Scientist: The surface our antibody is to cover lies on a CarboxypepD_reg-like domain-containing protein from Dokdonia.

The target reads: MSYGQIEIRGKVISEYTKEPIWTGYEIKPNIEKHPISYSSEDGSYLIEYLEPNKEYEIILLVYGYEKPLKYIVKTNNGITYKDFLIEPNCNWKTKAQNDWDTSKAQFLLFGSIAPIMNTKADDSFEKKYGIEYFDFGCQPPTFECIIMYNEKIAELMDEKYGKTWRDKARKDIIGL

The starting Fv reads: VH: EVQLLESGGDLIQPGGSLRLSCAASGVIIFFYAMSWVRQAPGKGLEWVSIILPQGKIHYADSVKGRFTISRDNSKNTLYLQMHSLRAEDTAVYYCARIDSGNSFDVWGKGTTVTVSS VL: DIVMTQSPSFLSASVGDRVTITCRASQGSSRSRAWYQQKPGKAPKLLIQAADEIQSGVPSRFSGSGSGTEFTLTISSLQPEDFATYYCQQSYGNFLTFGQGTKVEIK

The predicted pose of the binder on its target:
Amino acid sequence: MSYGQIEIRGKVISEYTKEPIWTGYEIKPNIEKHPISYSSEDGSYLIEYLEPNKEYEIILLVYGYEKPLKYIVKTNNGITYKDFLIEPNCNWKTKAQNDWDTSKAQFLLFGSIAPIMNTKADDSFEKKYGIEYFDFGCQPPTFECIIMYNEKIAELMDEKYGKTWRDKARKDIIGL
Amino acid sequence: EVQLLESGGDLIQPGGSLRLSCAASGVIIFFYAMSWVRQAPGKGLEWVSIILPQGKIHYADSVKGRFTISRDNSKNTLYLQMHSLRAEDTAVYYCARIDSGNSFDVWGKGTTVTVSS
Amino acid sequence: DIVMTQSPSFLSASVGDRVTITCRASQGSSRSRAWYQQKPGKAPKLLIQAADEIQSGVPSRFSGSGSGTEFTLTISSLQPEDFATYYCQQSYGNFLTFGQGTKVEIK
């Protein structure tokens, strides 16, 4: 009986953005060669050296989620392909609409461990449109939430001003 | 309650290597930016390195190429691997958590590294 | 390079005095400004983040302010437990930078 080449492969994908999610993952029962690992930037993960036809619990550590996500996956006699579709844990479209209605709307940024200061043109943009550029530091919320927010504000801006504002906006707004 | 506990500080000769550990409790360090900050005897605070929640790493110029920050999430532990140690690396090394304001809101008690002949 | 200049380096004061410590940065933003207190043999303690946000459990006599490249820590009425070394901190780009410290001593 041979157990070589028994693997689980796949991607971790956001249900909202349809884009890959960077995540940590582990598997139980823990075979000695499977410490906690991280997916690639394209969301790909690989778990090797498994037994065939056996149920495993895959544990995902997704940034922005309070608790680990757990899944049961049964291996076959070769490579088992399993993608994980991760549902959002926030409703930031509603937050964006409320901020818009109360003149507190923002465009959300995430650059480095410190925000890059506005240029003079950026300051003028903020004044003209009543929008604040806001940069998270080292500890941003989930990218899905940021993208939901910025997409909603951009939609409202398009409705009110047409699309010409986009040429003048900062190029580092997440999800635009 | 969040607690950080550093260990692994020692007396070592120049050119030596040492690995510091920071065991965390009351927090899952995978979800936070975690950092090392050091303080030479009688001197001020000096930032050393940071690992962001998404895994991106930055180093102070003074330690680039010699120090490596890492973490083991199954043990909830942050590490600083130090190589090619010099006398000027002598310091108390603190493990610290970064909050949303880019500030160090939780600190360990520190572990002492002494580099001397 | 970010240069953080903290003044004064030493401050001699009496209980009840108003104390002001100033940091100047060559570049920075208000969101990245913090103040720490450190007593001998102890780890630093965060007092103020984001220039003016006082931390839970920090006495109301501590306040922070400032804009542009200059920011201050003020202790409105110095208490015996406030004799310590104070550090400012800022982040910019890929670096975190501390001031050199201000030691507050009893007169």

Colleague: Every structure and every gain, loss or tie here is computed, not measured. Numbering is sequential along each chain; H: and L: mark heavy and light residues, and unprefixed ones are the target's.

Scientist: I'm curious whether H:Phe31Trp in CDR-H1 with L:Gly28Tyr in CDR-L1 holds the target more firmly.

Colleague: No, less firmly, by prediction. Neither the start nor this mutant settles into a trustworthy pose, so contacts can't say why.

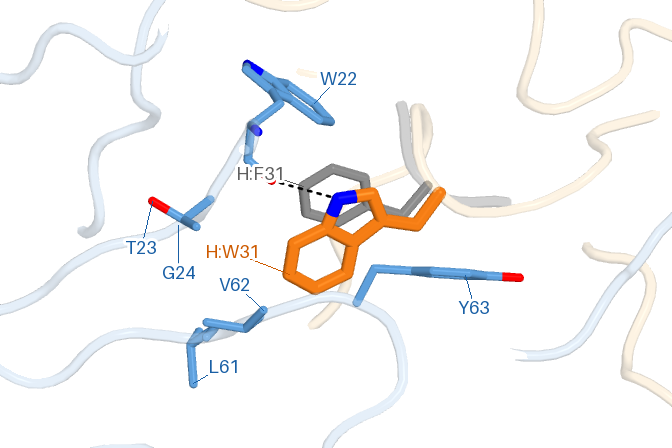
H:Phe31Trp near Trp22, Leu61 and Tyr63, with the old side chain gray, the new orange and target residues blue. Dashes in these pictures mark polar contacts in a single prediction; the text goes by what most predictions agree on, which may be fewer bonds.

Scientist: Does binding rise after H:Phe30Lys and H:Ala33Ile in CDR-H1?

Colleague: No, predicted binding falls. The pose is still too uncertain to interpret.

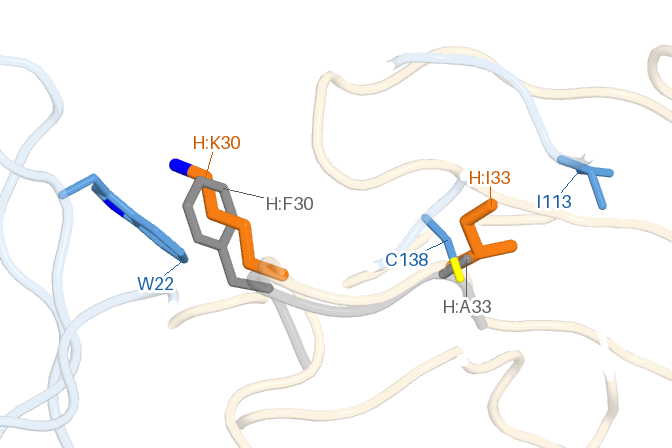
H:Phe30Lys and H:Ala33Ile with Trp22, Ile113 and Cys138.

Scientist: With H:Gln54Tyr and H:His58Tyr in CDR-H2, would the complex be more or less stable?

Colleague: More stable in the model, and a credible pose emerges. H:Tyr54 rests against Tyr63 and Phe110 and hydrogen-bonds to Pro141's backbone. H:Tyr58 meets Ile113 and bonds to Gly111's backbone. Tyrosine's ring and hydroxyl plausibly suit loops offering both greasy side chains and exposed backbone. The pair shares the credit and becomes the baseline.

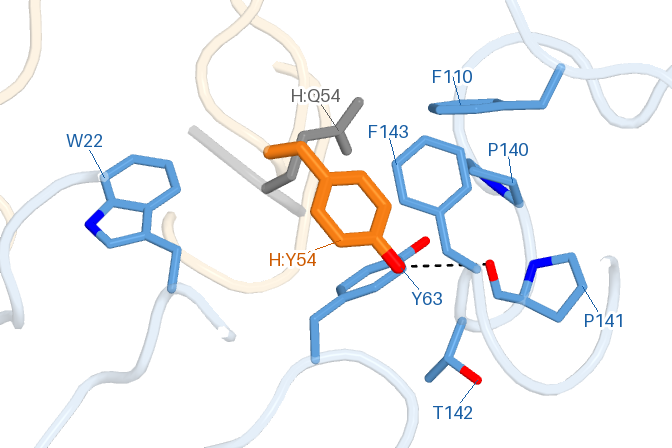
H:Gln54Tyr with Tyr63, Phe110 and Pro141.

Scientist: Does L:Gly93Glu in CDR-L3 disrupt association?

Colleague: No, association is predicted to improve, so it joins the baseline. Both residues make the same backbone-to-backbone hydrogen bond with Ala114, while framework H:Asn73 leaves Tyr38. The contacts don't explain the gain; perhaps replacing flexible glycine steadies the loop.

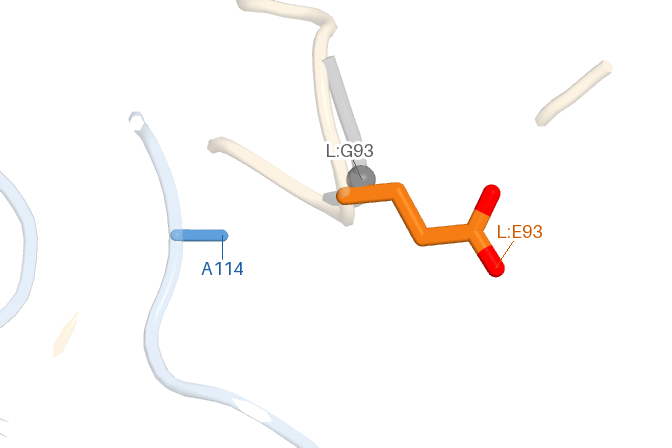
L:Gly93Glu beside Ala114.

Scientist: Is the target held more firmly with H:Phe31Trp and H:Tyr32Trp, plus L:Leu96Phe in CDR-L3?

Colleague: No, the modelled hold is weaker. H:Trp31 keeps Leu61 and a backbone bond to Gln139, but trades Tyr65 and Glu66 for Tyr63. H:Trp32 leans on Gln139, which tyrosine only grazed, and L:96 meets Ile113 either way. The added bulk may fit poorly, though no single mutation can be blamed.

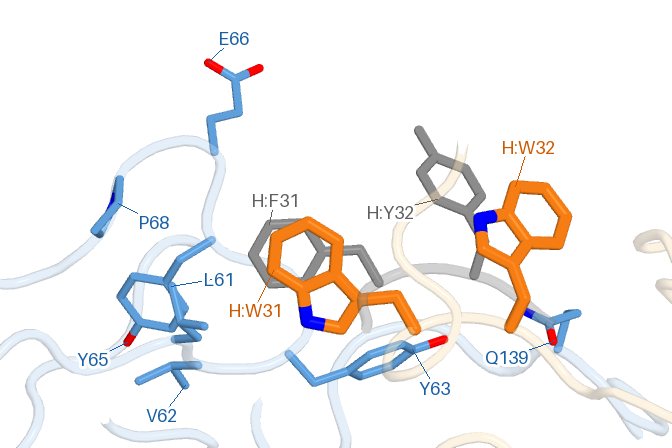
H:Phe31Trp and H:Tyr32Trp with Leu61, Tyr63 and Gln139.

Scientist: Does binding rise after H:Phe30Ile and H:Phe31Leu, with H:Ser100Gln in CDR-H3?

Colleague: No, computed binding falls steeply. H:Phe30 lay across Trp22, Gly24, Ile36, Tyr38 and Leu61; isoleucine reaches only Thr23 and Tyr38. H:Leu31 touches just Tyr63 and loses the Gln139 bond, although H:Gln100 contacts Gln139 more than serine did. This hydrophobic patch probably prefers broad rings, but the three effects are entangled.

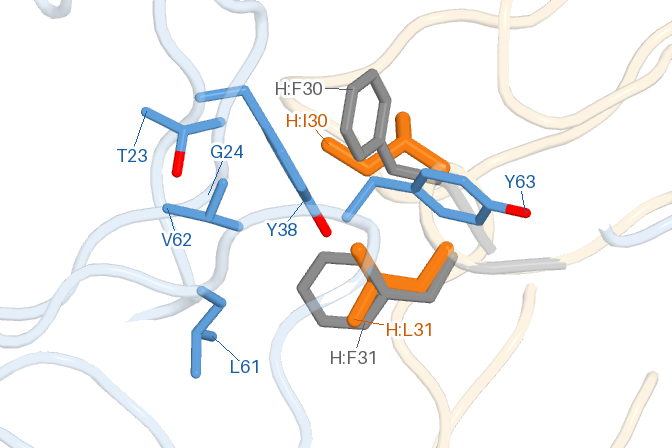
H:Phe30Ile and H:Phe31Leu with Thr23, Tyr38, Leu61 and Tyr63.

Scientist: Would H:Tyr54Trp, with L:Arg31Gln in CDR-L1 and L:Asn94Ile in CDR-L3, make the complex more or less stable?

Colleague: Less stable, as modelled, and the pose moves. In the baseline H:Tyr54 nestles among Trp22, Tyr63, Phe110, Pro140 and Phe143; tryptophan retains only Phe110. L:Gln31 keeps Phe134, loses Pro115 and switches its hydrogen bond from Asp135's backbone to Tyr133's. L:Ile94 gives up a bond to Ser112. Any of these could contribute.

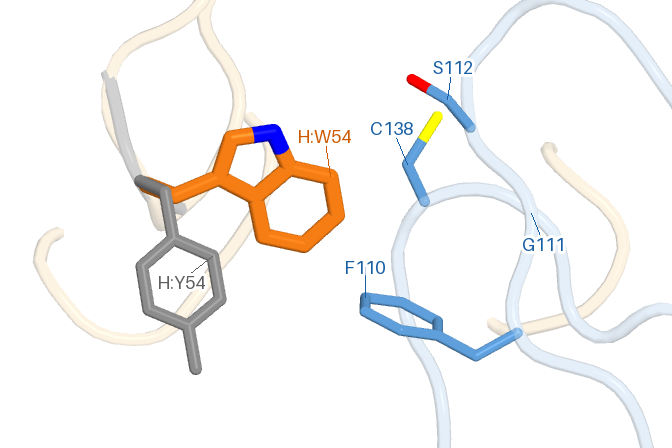
H:Tyr54Trp with Phe110, Gly111 and Ser112.

Scientist: Does H:Asn102Leu in CDR-H3 disrupt association?

Colleague: Yes, severely, the prediction says. Asparagine hydrogen-bonds to Ile113's backbone; leucine lies against Ile113 and Cys138 but has no polar group to offer. Despite some new contacts elsewhere, H:Ala33 loses its backbone bond to Gln139, and L:Arg31 lets go of Phe134 and Asp135. This spot seems to need a hydrogen-bonding partner.

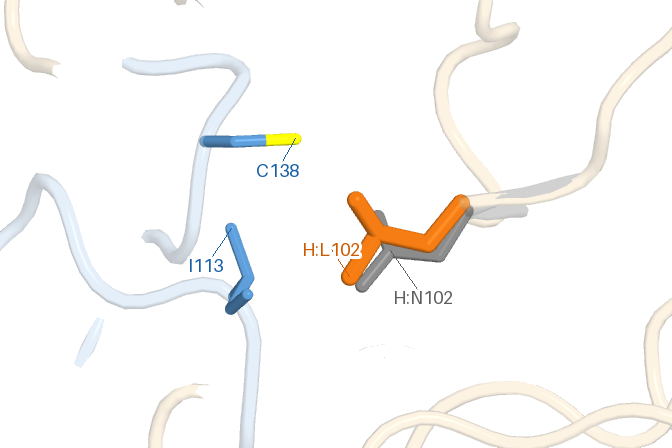
H:Asn102Leu with Ile113 and Cys138.

Scientist: I wonder whether H:Ile50Val in CDR-H2 gives a firmer hold.

Colleague: No, a looser one is expected. Both touch Ile113, but the same H:Ala33 and L:Arg31 contacts disappear. Valine is one carbon smaller and may support the interface less well.

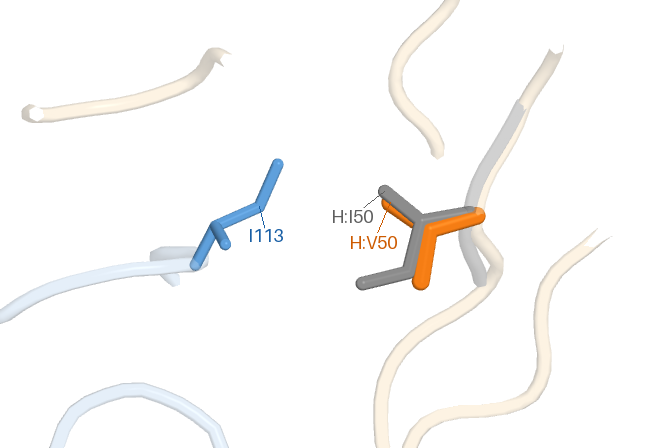
H:Ile50Val beside Ile113.

Scientist: Does binding rise after H:Ile98Thr in CDR-H3?

Colleague: No, it is predicted to fall. Isoleucine brushes Cys138 and Gln139, whereas threonine makes no lasting contact. H:Leu52 and L:Ser91 gain contacts with Ile113, but framework H:Trp47 leaves it and L:Glu93 loses its Ala114 bond. The effect may be indirect, through loop shape.

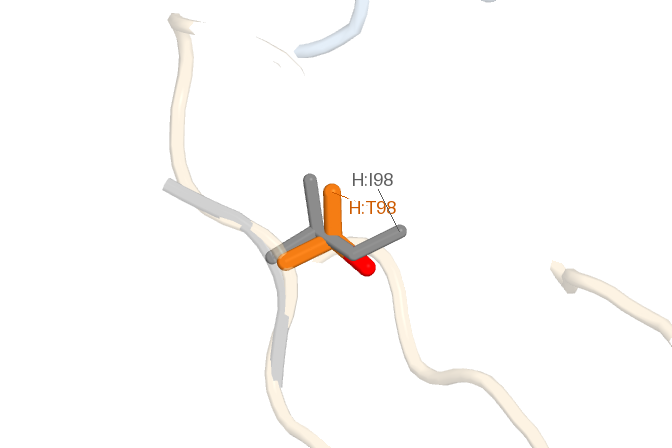
H:Ile98Thr, with no target residue near enough to draw.

Scientist: If L:Glu93Gln went in, would stability change?

Colleague: The modelled complex is about equally stable, so glutamate stays. The Ala114 backbone bond persists and another forms with Ile113; H:Asn73 regains Tyr38 while L:Leu96 leaves Ile113. The negative charge looks dispensable.

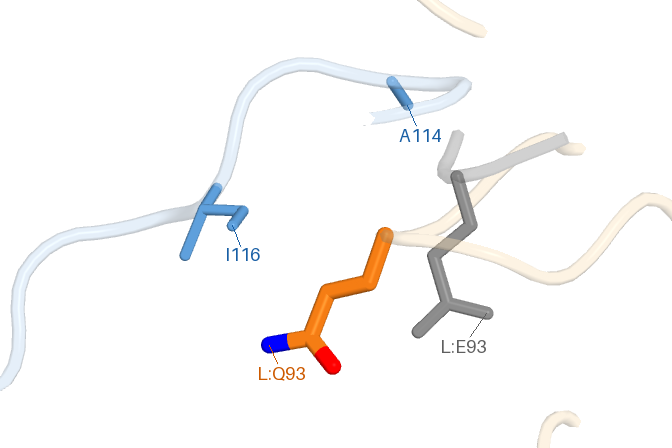
L:Glu93Gln with Ala114 and Ile116.

Scientist: Does H:Ile98Leu disrupt association?

Colleague: No, predicted association is essentially unaffected, and isoleucine stays. Leucine, like threonine, has no lasting target contact, so hydrophobic bulk supporting the loop may be what counts. Those H:Ala33 and L:Arg31 contacts vanish here too, so their loss alone can't explain the earlier declines.

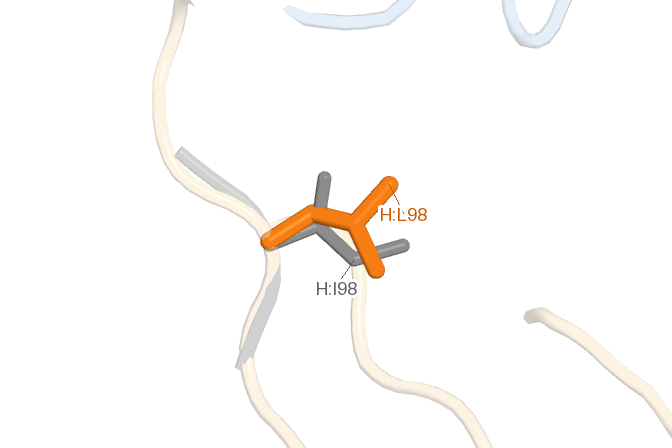
H:Ile98Leu, with no target residue within drawing range.

Scientist: Is the target bound more firmly with H:Leu52Phe in CDR-H2?

Colleague: No, far less firmly, by prediction. Phenylalanine keeps leucine's contacts with Ser112 and Cys138 and adds Ile113, while H:Ala33 loses Gln139 and L:Arg31 loses Phe134. The ring may be too bulky to sit between these target loops.

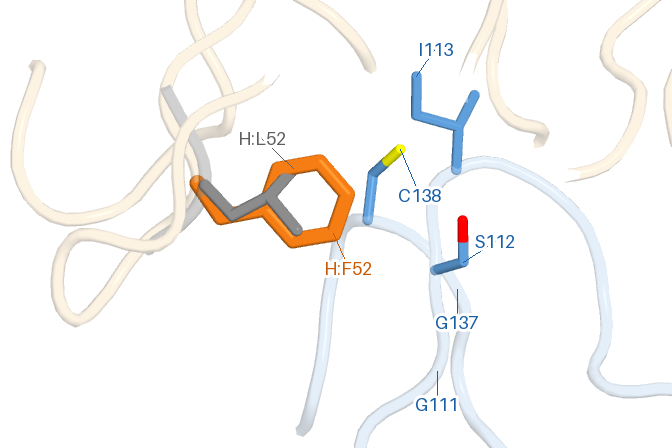
H:Leu52Phe with Ser112, Ile113 and Cys138.

Scientist: Does binding rise after H:Ile28Thr in CDR-H1, with L:Ser91Arg and L:Tyr92Thr in CDR-L3?

Colleague: Yes, computed binding rises, and all three are kept. L:Ser91 only skimmed Ile113 and Ala114. Arginine hydrogen-bonds to the backbones of Ser112, Ile113 and Ala114, lies against Pro115 and forms a salt bridge with Asp135. H:Thr28 gives up Pro68 and grazes Tyr38; L:92 stays peripheral. H:Ile50 shifts from Ile113 to Cys138, and H:Asn102 bonds to Phe136's backbone instead of Ile113's. Arginine's long, charged side chain is a plausible cause, but no mutant isolates it.

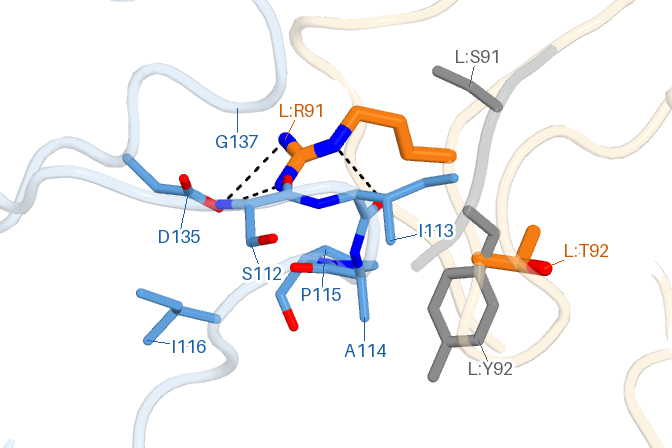
L:Ser91Arg and L:Tyr92Thr with Ser112, Ile113, Ala114, Pro115 and Asp135.

Scientist: Which design comes out best?

Colleague: That one, combining H:Ile28Thr, H:Gln54Tyr, H:His58Tyr, L:Ser91Arg, L:Tyr92Thr and L:Gly93Glu. It is predicted to bind far better than the start, with moderate confidence in the interface.

Its sequence reads: VH: EVQLLESGGDLIQPGGSLRLSCAASGVTIFFYAMSWVRQAPGKGLEWVSIILPYGKIYYADSVKGRFTISRDNSKNTLYLQMHSLRAEDTAVYYCARIDSGNSFDVWGKGTTVTVSS VL: DIVMTQSPSFLSASVGDRVTITCRASQGSSRSRAWYQQKPGKAPKLLIQAADEIQSGVPSRFSGSGSGTEFTLTISSLQPEDFATYYCQQRTENFLTFGQGTKVEIK

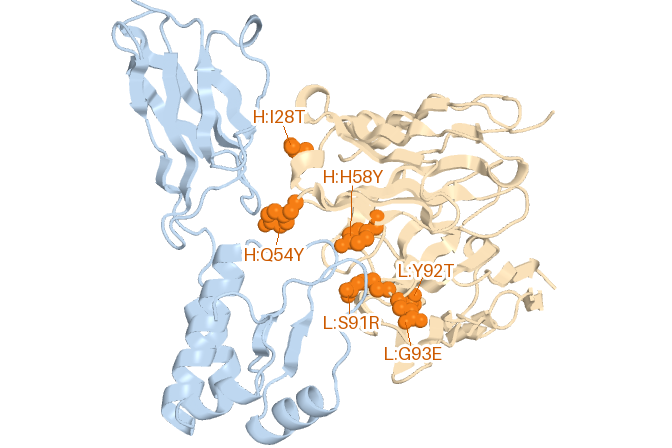
The final complex, with the target pale blue, the binder pale orange and changed side chains as orange spheres.

Scientist: So what does this target want from a binder?

Colleague: The predictions favor phenylalanines at H:30 and H:31 and tyrosine at H:54, covering the patch of Trp22, Tyr38, Leu61, Tyr63 and Phe110. Around Ile113 they favor H:Tyr58, and against Cys138 the aliphatic H:Ile50 and H:Leu52, with isoleucine or leucine at H:98. Exposed target backbone suits H:Asn102 and L:Arg91, while the acidic Asp135 and Glu132 pair with L:Arg91 and L:Arg31 respectively. L:93 takes glutamate or glutamine.

They argue against leucine at H:102, phenylalanine at H:52, valine at H:50 and threonine at H:98. Tryptophan or aliphatic replacements for those three aromatic anchors also look unpromising, though they appear only alongside other mutations.